# Editing a nanobody against an ANR family transcriptional regulator

The target was an ANR family transcriptional regulator from Enterobacteriaceae.

Target sequence: MKRFHCSEKLNNPETEKFCQDIAEQYRTAPDSAVAWFKQALRSKPLTYWECVVIRERVSDLIKINQATAEGQNEPI

Starting nanobody, numbered sequentially along the chain: QVQLQESGGGLVQAGGSLRLSCTTSGRTSSIQELSWFRQAPGEEREFVGAIFWSEGITYYADSVKGRFTISRDNAKNTFYLQMNSLKTEDTAVYYCAALTNIFGSPRPENFDYWGQGTQVTVSS

Predicted starting complex, target first:
Amino acid sequence: MKRFHCSEKLNNPETEKFCQDIAEQYRTAPDSAVAWFKQALRSKPLTYWECVVIRERVSDLIKINQATAEGQNEPI
Amino acid sequence: QVQLQESGGGLVQAGGSLRLSCTTSGRTSSIQELSWFRQAPGEEREFVGAIFWSEGITYYADSVKGRFTISRDNAKNTFYLQMNSLKTEDTAVYYCAALTNIFGSPRPENFDYWGQGTQVTVSS
């Protein structure tokens, strides 16, 4: 399945950096990353489709970061 | 595990107001986001608005922004859709839905739990 990048879909490098920053925070403090995302949504209103793209990108990055940190791929 | 039940639908004249309720029961502590979707005959489900349950943060579809408001009552495990300045194009079955994973997509197919729907009909 083809993955979408936030900057590619929204053509906005600032959005891609936001997704990467959230996913990096999630690596060490998941609850804080969730809170940060929610507060950003309050501060910078998004359309529904922007929210879809951002949340999917963050989810993908979290999975990538977890696989890299563990140093192995585990089957589901 | 989570049951959702909508209520408050009915017939209302254009320009009028209506409040829908969605009561949650079961393992409600797992809910991260509650959303309203609507579906008119022959159309796909359309996002209306959502609330992040714990924080009370809301966001809305552009078509309803400024007219619809989502609120919650934690004591009753209920969230509401207040619909003002109703238009005939707001006619639809309204569904509440619950999502337990914040970084799961808020697309309809990714919501974990759904209510049965309540009909809203706006007459001119």

Every structure and change in binding described here was predicted, not measured.

## Trial 1: Pro106→Lys

The starting nanobody was the first template, the best design so far. Its CDR3 residue Pro106 lay against target Tyr48, Cys51, Val52 and Arg55, with a backbone hydrogen bond to Tyr48. My read on the prediction for Pro106→Lys was a probable loss in affinity. Lysine gave up Cys51 and Val52 and placed a positive charge near Arg55, which likely repelled it.

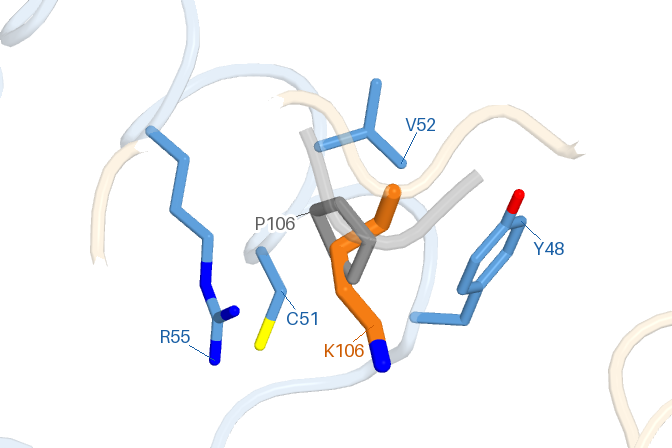
Pro106→Lys (old side chain gray, new orange) with target Tyr48, Cys51, Val52 and Arg55 (blue). The close-ups each come from a single predicted structure, whose polar contacts are dashed; some don't hold up in repeat predictions, and the text doesn't count them.

## Trial 2: Ile102→Val

In CDR3, Ile102 touched target Val34, Phe37 and Lys38, and its backbone hydrogen-bonded to Arg55. Per the model, Ile102→Val probably boosted affinity, and the edit entered the template. Valine kept everything but the Lys38 contact. One carbon smaller, it may have fitted this hydrophobic patch more comfortably.

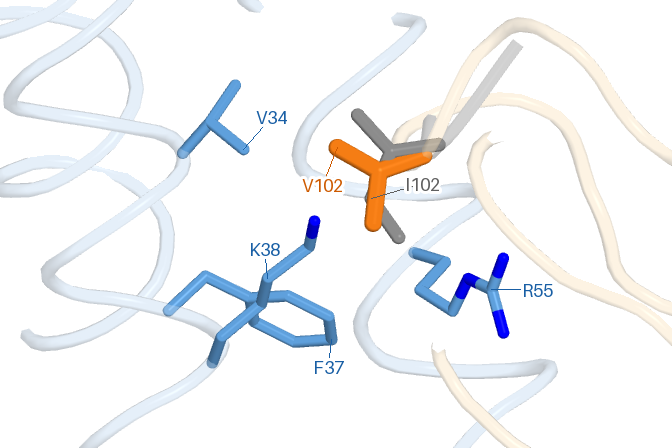
Ile102→Val with target Val34, Phe37, Lys38 and Arg55.

## Trial 3: Glu55→Asp/Arg107→Ser

Glu55 in CDR2 formed a salt bridge with target Lys38 and a backbone hydrogen bond to Arg42. Arg107 in CDR3 paired with target Glu56 and touched Trp49 and Val52. With both shortened, binding was predicted to be poorer. Aspartate kept its bridge but lost the Arg42 bond, while serine hardly reached the target. Binder Ser54 replaced Gln32 in hydrogen-bonding to Lys38, apparently too little compensation.

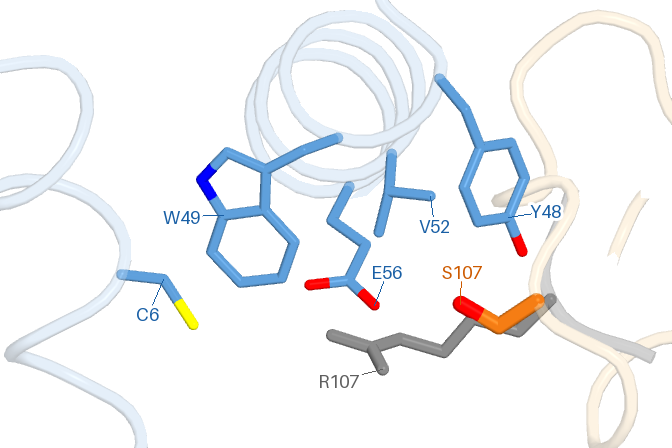
Arg107→Ser with target Tyr48, Trp49, Val52 and Glu56.

## Trial 4: Gly104→Ser/Pro106→Leu

In CDR3, Gly104 grazed target Arg55, and Pro106 rested on target Tyr48, Val52 and Arg55. For the binder carrying both edits, modelled association was disfavored relative to the template. Serine remained peripheral, and leucine kept proline's contacts while adding target Cys51. Contacts did not explain the loss; proline's ring may have helped shape the loop.

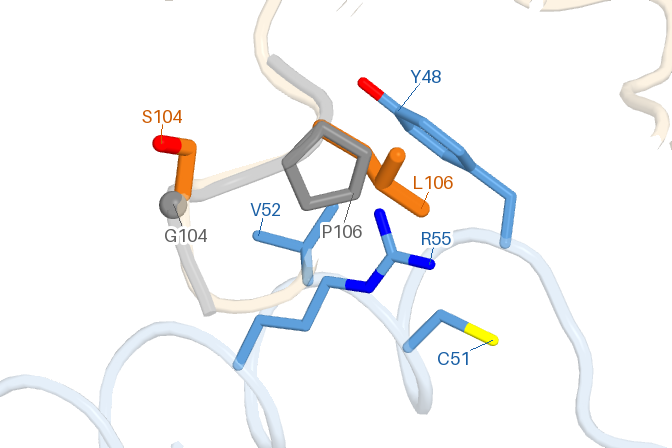
Gly104→Ser/Pro106→Leu with target Tyr48, Cys51, Val52 and Arg55.

## Trial 5: Leu99→Met

Leu99 in CDR3 only brushed target Arg55. I read the prediction for Leu99→Met as a likely drop in affinity. Methionine made the same faint contact, leaving the cause unclear. Perhaps branched leucine supported the loop better than a flexible chain did.

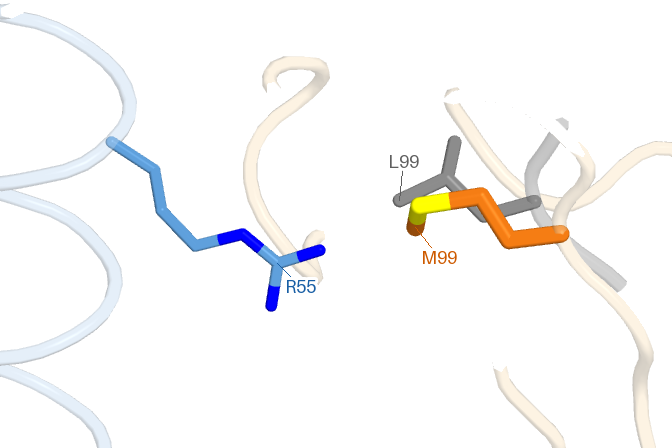
Leu99→Met with target Arg55.

## Trial 6: Arg107→Tyr/Pro108→Gln

Binder Arg107 bridged to target Glu56, while neighboring Pro108 skimmed target Tyr48. According to the model, these edits probably lowered affinity. Tyrosine made only glancing contacts, and glutamine no lasting ones. Binder Glu55 also switched its salt bridge from target Lys38 to Arg42. Losing the Glu56 charge pair plausibly contributed, as in trial 3.

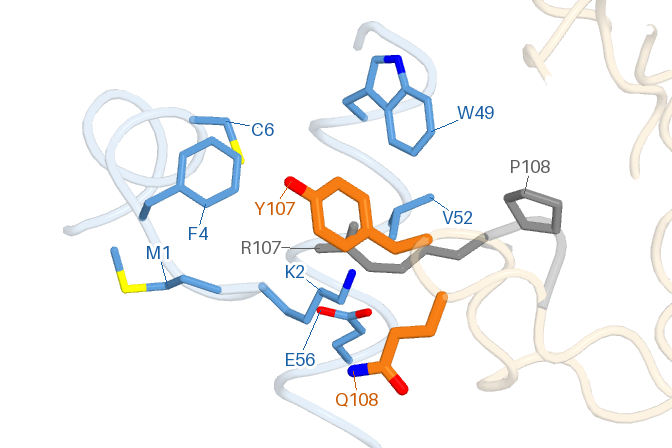
Arg107→Tyr/Pro108→Gln with target Met1, Lys2, Phe4, Trp49, Val52 and Glu56.

## Trial 7: Ile57→Val/Leu99→Lys

Ile57 in CDR2 leaned on target Lys38 and Arg42, and binder Leu99 lay at the fringe of target Arg55. With these edits, binding was expected to be weaker. Valine touched target Leu41 instead, and lysine brought like charge near Arg55. Repulsion may have disturbed CDR3, where Pro106 lost its hydrogen bond, though neither edit was tested alone.

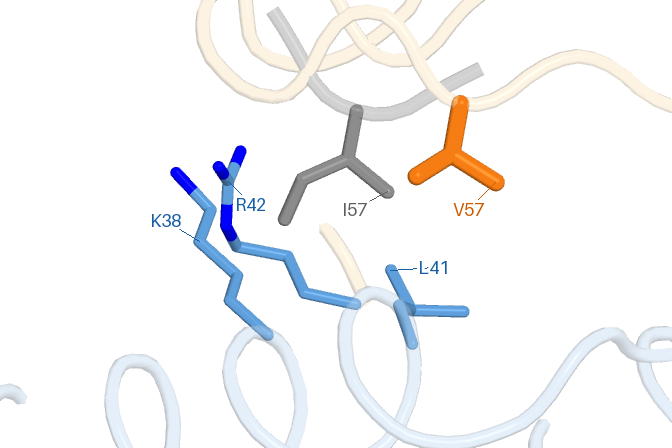
Ile57→Val with target Lys38, Leu41 and Arg42.

## Trial 8: Gln32→Gly/Pro108→Thr

Gln32 in CDR1 hydrogen-bonded to target Lys38, and binder Pro108 lightly met target Tyr48. The edited binder's computed association was less favorable than the template's. Threonine stayed as peripheral as proline, but glycine had no side chain to make the Lys38 bond, a plausible cost.

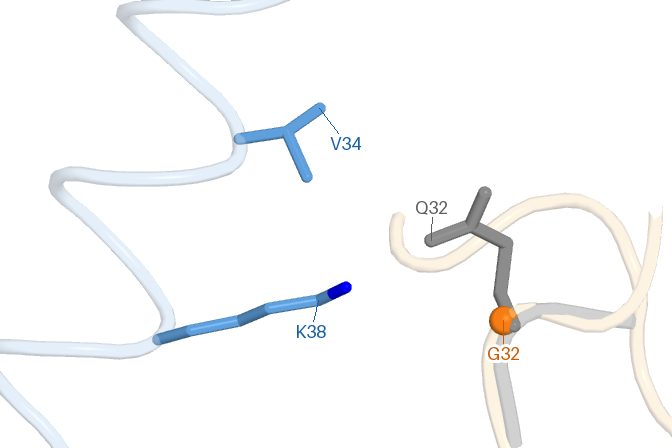
Gln32→Gly with target Val34 and Lys38.

## Trial 9: Glu33→Gln/Leu99→Ile

Glu33 in CDR1 formed a salt bridge with target Arg55, which binder Leu99 grazed. My reading of this pair's prediction was a probable loss in affinity. Glutamine hydrogen-bonded to target Tyr48 and Arg55, isoleucine stayed marginal, and binder Phe52 left target Lys38 and Leu41. Neutral bonds may not have replaced the charge pair, although changing Leu99 could also have hurt.

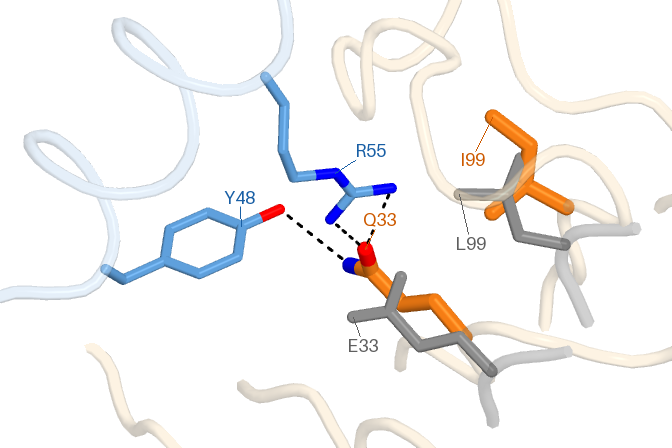
Glu33→Gln/Leu99→Ile with target Tyr48 and Arg55.

## Trial 10: Ile57→Phe/Pro108→Trp

Aromatic rings replaced binder Ile57, which contacted target Lys38 and Arg42, and Pro108, which brushed target Tyr48. Per the model, this probably did not alter affinity, and the template stayed. Phenylalanine lay against target Leu41 and Arg42, while tryptophan found no stable partner. One set of nonpolar contacts seemingly substituted for another.

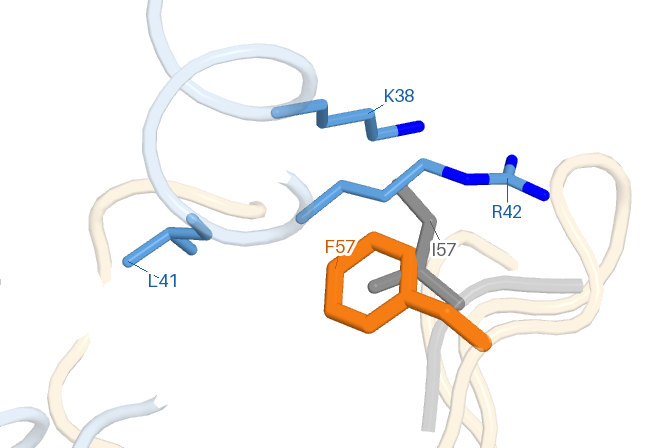
Ile57→Phe with target Lys38, Leu41 and Arg42.

## Trial 11: Phe52→Gln/Ser105→Arg

Phe52 in CDR2 nestled against target Lys38, Leu41 and Arg55, and Ser105 in CDR3 hydrogen-bonded to target Glu56. With both replaced, binding was predicted to be far poorer. The nanobody could not be placed reliably, so its new contacts were unknown. Either losing the ring or crowding serine's site could have been responsible.

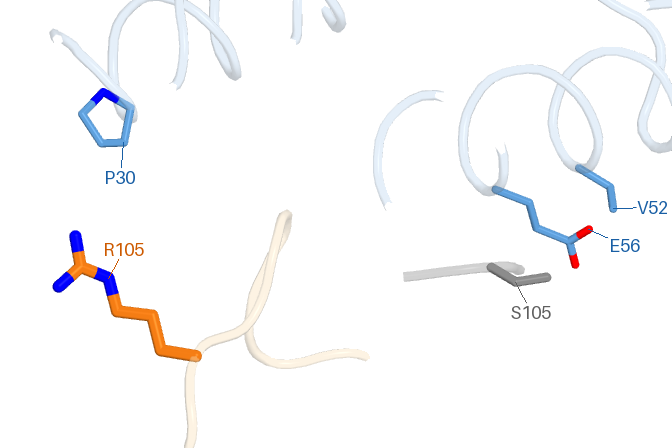
Ser105→Arg, laid onto the template's pose, with target Pro30, Val52 and Glu56.

## Trial 12: Ile57→Glu

This edit put an acid where binder Ile57 met target Lys38 and Arg42. Predicted association was disfavored compared with the template. Glutamate paired with neither positive residue, merely grazing target Leu46 as the nanobody shifted position. Lysine and arginine have long hydrocarbon stems, and those were probably what suited isoleucine.

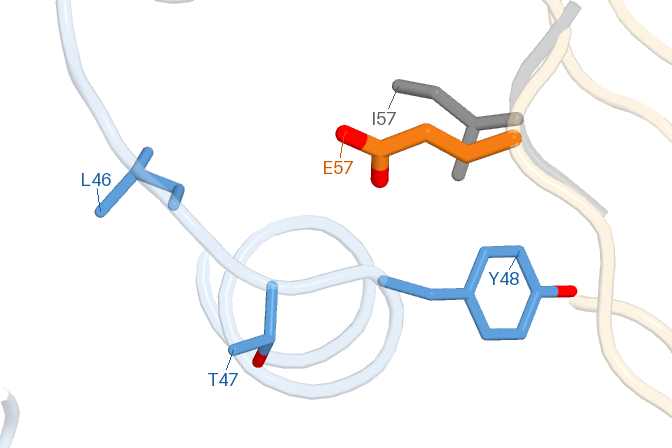
Ile57→Glu, with the old binder laid onto the new pose, beside target Leu46, Thr47 and Tyr48.

## Trial 13: Thr100→Arg/Gly104→Ser

In CDR3, Thr100 had no persistent target contact, and Gly104 scarcely reached target Arg55. My read on the modelling was a probable gain in affinity, and both edits joined the template. Neither new residue steadily touched the target, so contacts offered no explanation. Loop shape or overall charge may have mattered.

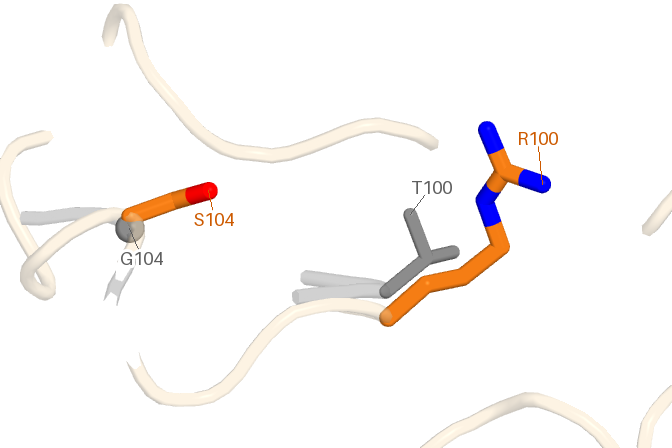
Thr100→Arg/Gly104→Ser, with no target residue near enough to draw.

## Trial 14: Asn101→Gln/Asn110→Asp

Also in CDR3, Asn101 skimmed target Arg55, and Asn110 lacked a regular target partner. The model indicated that these edits probably raised affinity, and both were carried forward. Glutamine remained marginal, while aspartate sat near the like-charged target Glu56. Binder Arg107 gained packing against Glu56, hinting at an indirect benefit that could not be assigned to either edit.

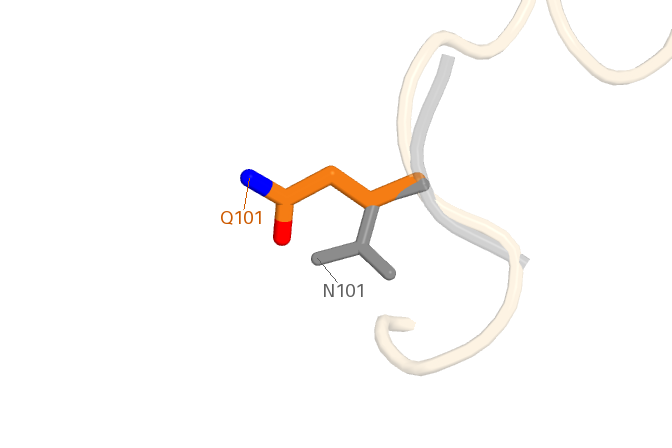
Asn101→Gln, with no target residue within drawing range.

## Trial 15: Ile57→Glu

In the updated template, Ile57 touched target Lys38, Leu41 and Arg42. With glutamate there, binding was expected to be much poorer. Only a faint Arg42 contact remained at this position, and binder Glu55 lost its backbone bond to that residue. Again, charge seemed a poor substitute for nonpolar packing.

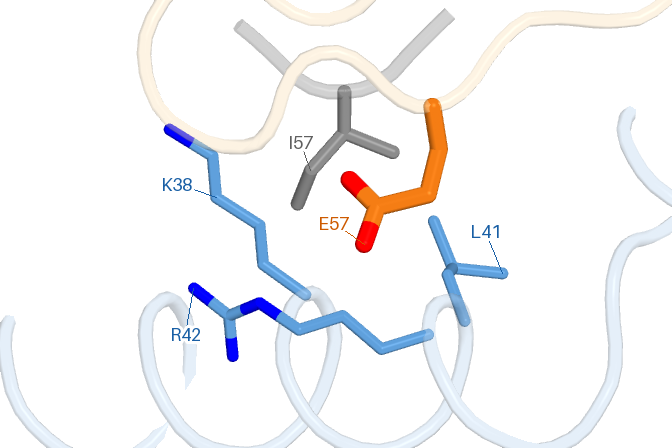
Ile57→Glu with target Lys38, Leu41 and Arg42.

## Trial 16: Phe52→Tyr/Pro108→Ser

Binder Phe52 contacted target Lys38, Leu41 and Arg55, while Pro108 grazed target Tyr48. For this variant, computed association was strongly disfavored relative to the template. Tyrosine kept Leu41 and hydrogen-bonded to Arg55, but both it and binder Ile57 lost Lys38. Serine touched target Met1. The added hydroxyl may have pulled the ring out of place.

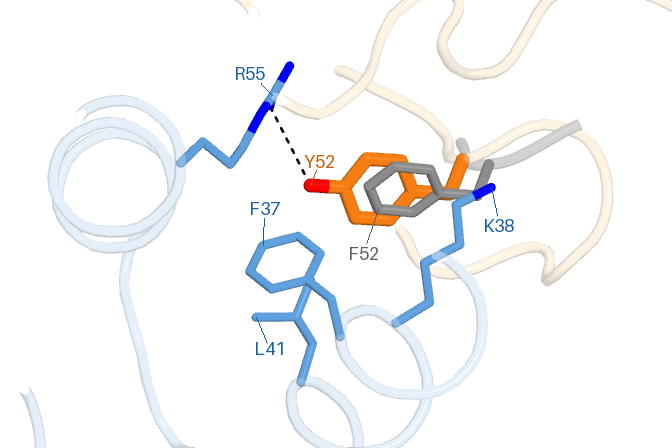
Phe52→Tyr with target Phe37, Lys38, Leu41 and Arg55.

## Trial 17: Phe52→Gln

Here binder Phe52, seated against target Lys38, Leu41 and Arg55, changed alone. I read the prediction as a probable large loss in affinity. As in trial 11, no reliable binding arrangement emerged. This edit sufficed without Ser105→Arg, suggesting that the ring anchored the interface.

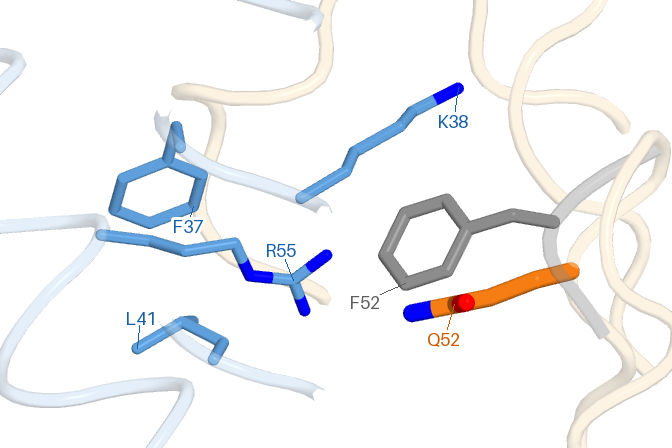
Phe52→Gln with target Phe37, Lys38, Leu41 and Arg55.

## Trial 18: Gln32→Glu/Ser105→Thr

Binder Gln32 and Ser105 hydrogen-bonded to target Lys38 and Glu56, respectively. Per the model, the edits probably reduced affinity. Glutamate gained a salt bridge to Lys38, but threonine touched Glu56 without bonding, and binder Glu55 lost its bond to target Arg42. Those losses may have outweighed the new bridge.

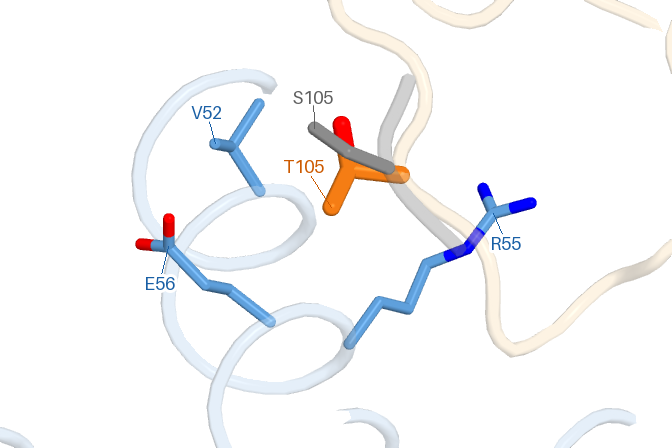
Ser105→Thr with target Val52, Arg55 and Glu56.

## Trial 19: Leu99→Trp/Ser104→Thr

Binder Leu99 brushed target Arg55, and Ser104 skirted target Arg55, Glu56 and Ser59. With both enlarged, binding was predicted to be far weaker. Their contacts stayed faint and did not account for the drop. The extra bulk may have strained CDR3.

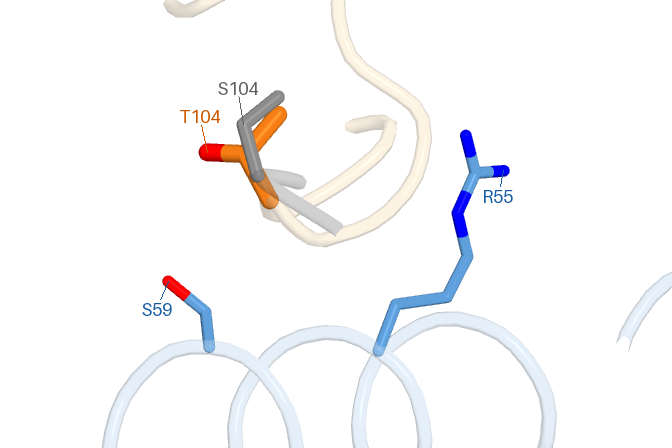
Ser104→Thr with target Arg55 and Ser59.

## The final design

The best design carried Thr100→Arg/Asn101→Gln/Ile102→Val/Gly104→Ser/Asn110→Asp, all in CDR3, and was predicted to bind far better than the starting nanobody.

Final sequence: QVQLQESGGGLVQAGGSLRLSCTTSGRTSSIQELSWFRQAPGEEREFVGAIFWSEGITYYADSVKGRFTISRDNAKNTFYLQMNSLKTEDTAVYYCAALRQVFSSPRPEDFDYWGQGTQVTVSS

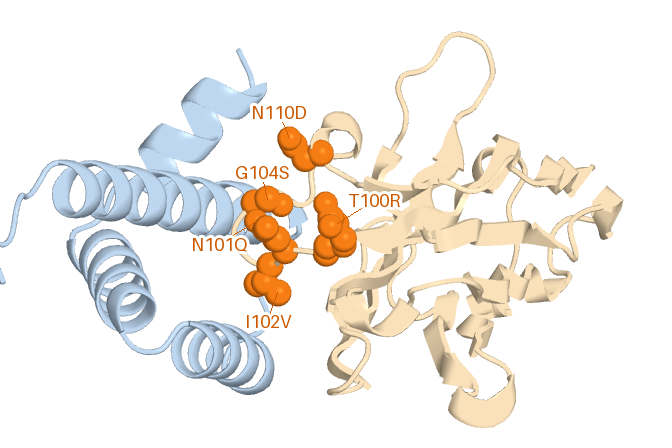
The final complex, with the target pale blue, the binder pale orange and the changed side chains as orange spheres.

## What this target wants from a binder

The predictions favored nonpolar side chains against the target's helices: Phe52 and Ile57 around target Lys38 and Leu41, compact Val102 on target Val34 and Phe37, and Pro106 on target Tyr48 and Val52. Binder Phe103 covered a broad hydrophobic patch including target Ile22, Tyr26, Phe37 and Ile62, while binder Phe47 met target Tyr48 and binder Tyr59 met target Cys51 and Arg55. These three aromatics were never edited.

Around that core, the favored designs kept specific polar partners: Gln32 and acidic Glu55 for target Lys38, acidic Glu33 for target Arg55, and small Ser105 and basic Arg107 for target Glu56. The evidence for these came from paired edits.

The predictions argued against an acid at binder position 57, a more polar residue at 52, positive charge beside target Arg55, and replacing binder Pro106 or Leu99, even though Leu99 hardly met the target. They favored preserving the core, trimming position 102, and adjusting CDR3 residues at the edge of the interface.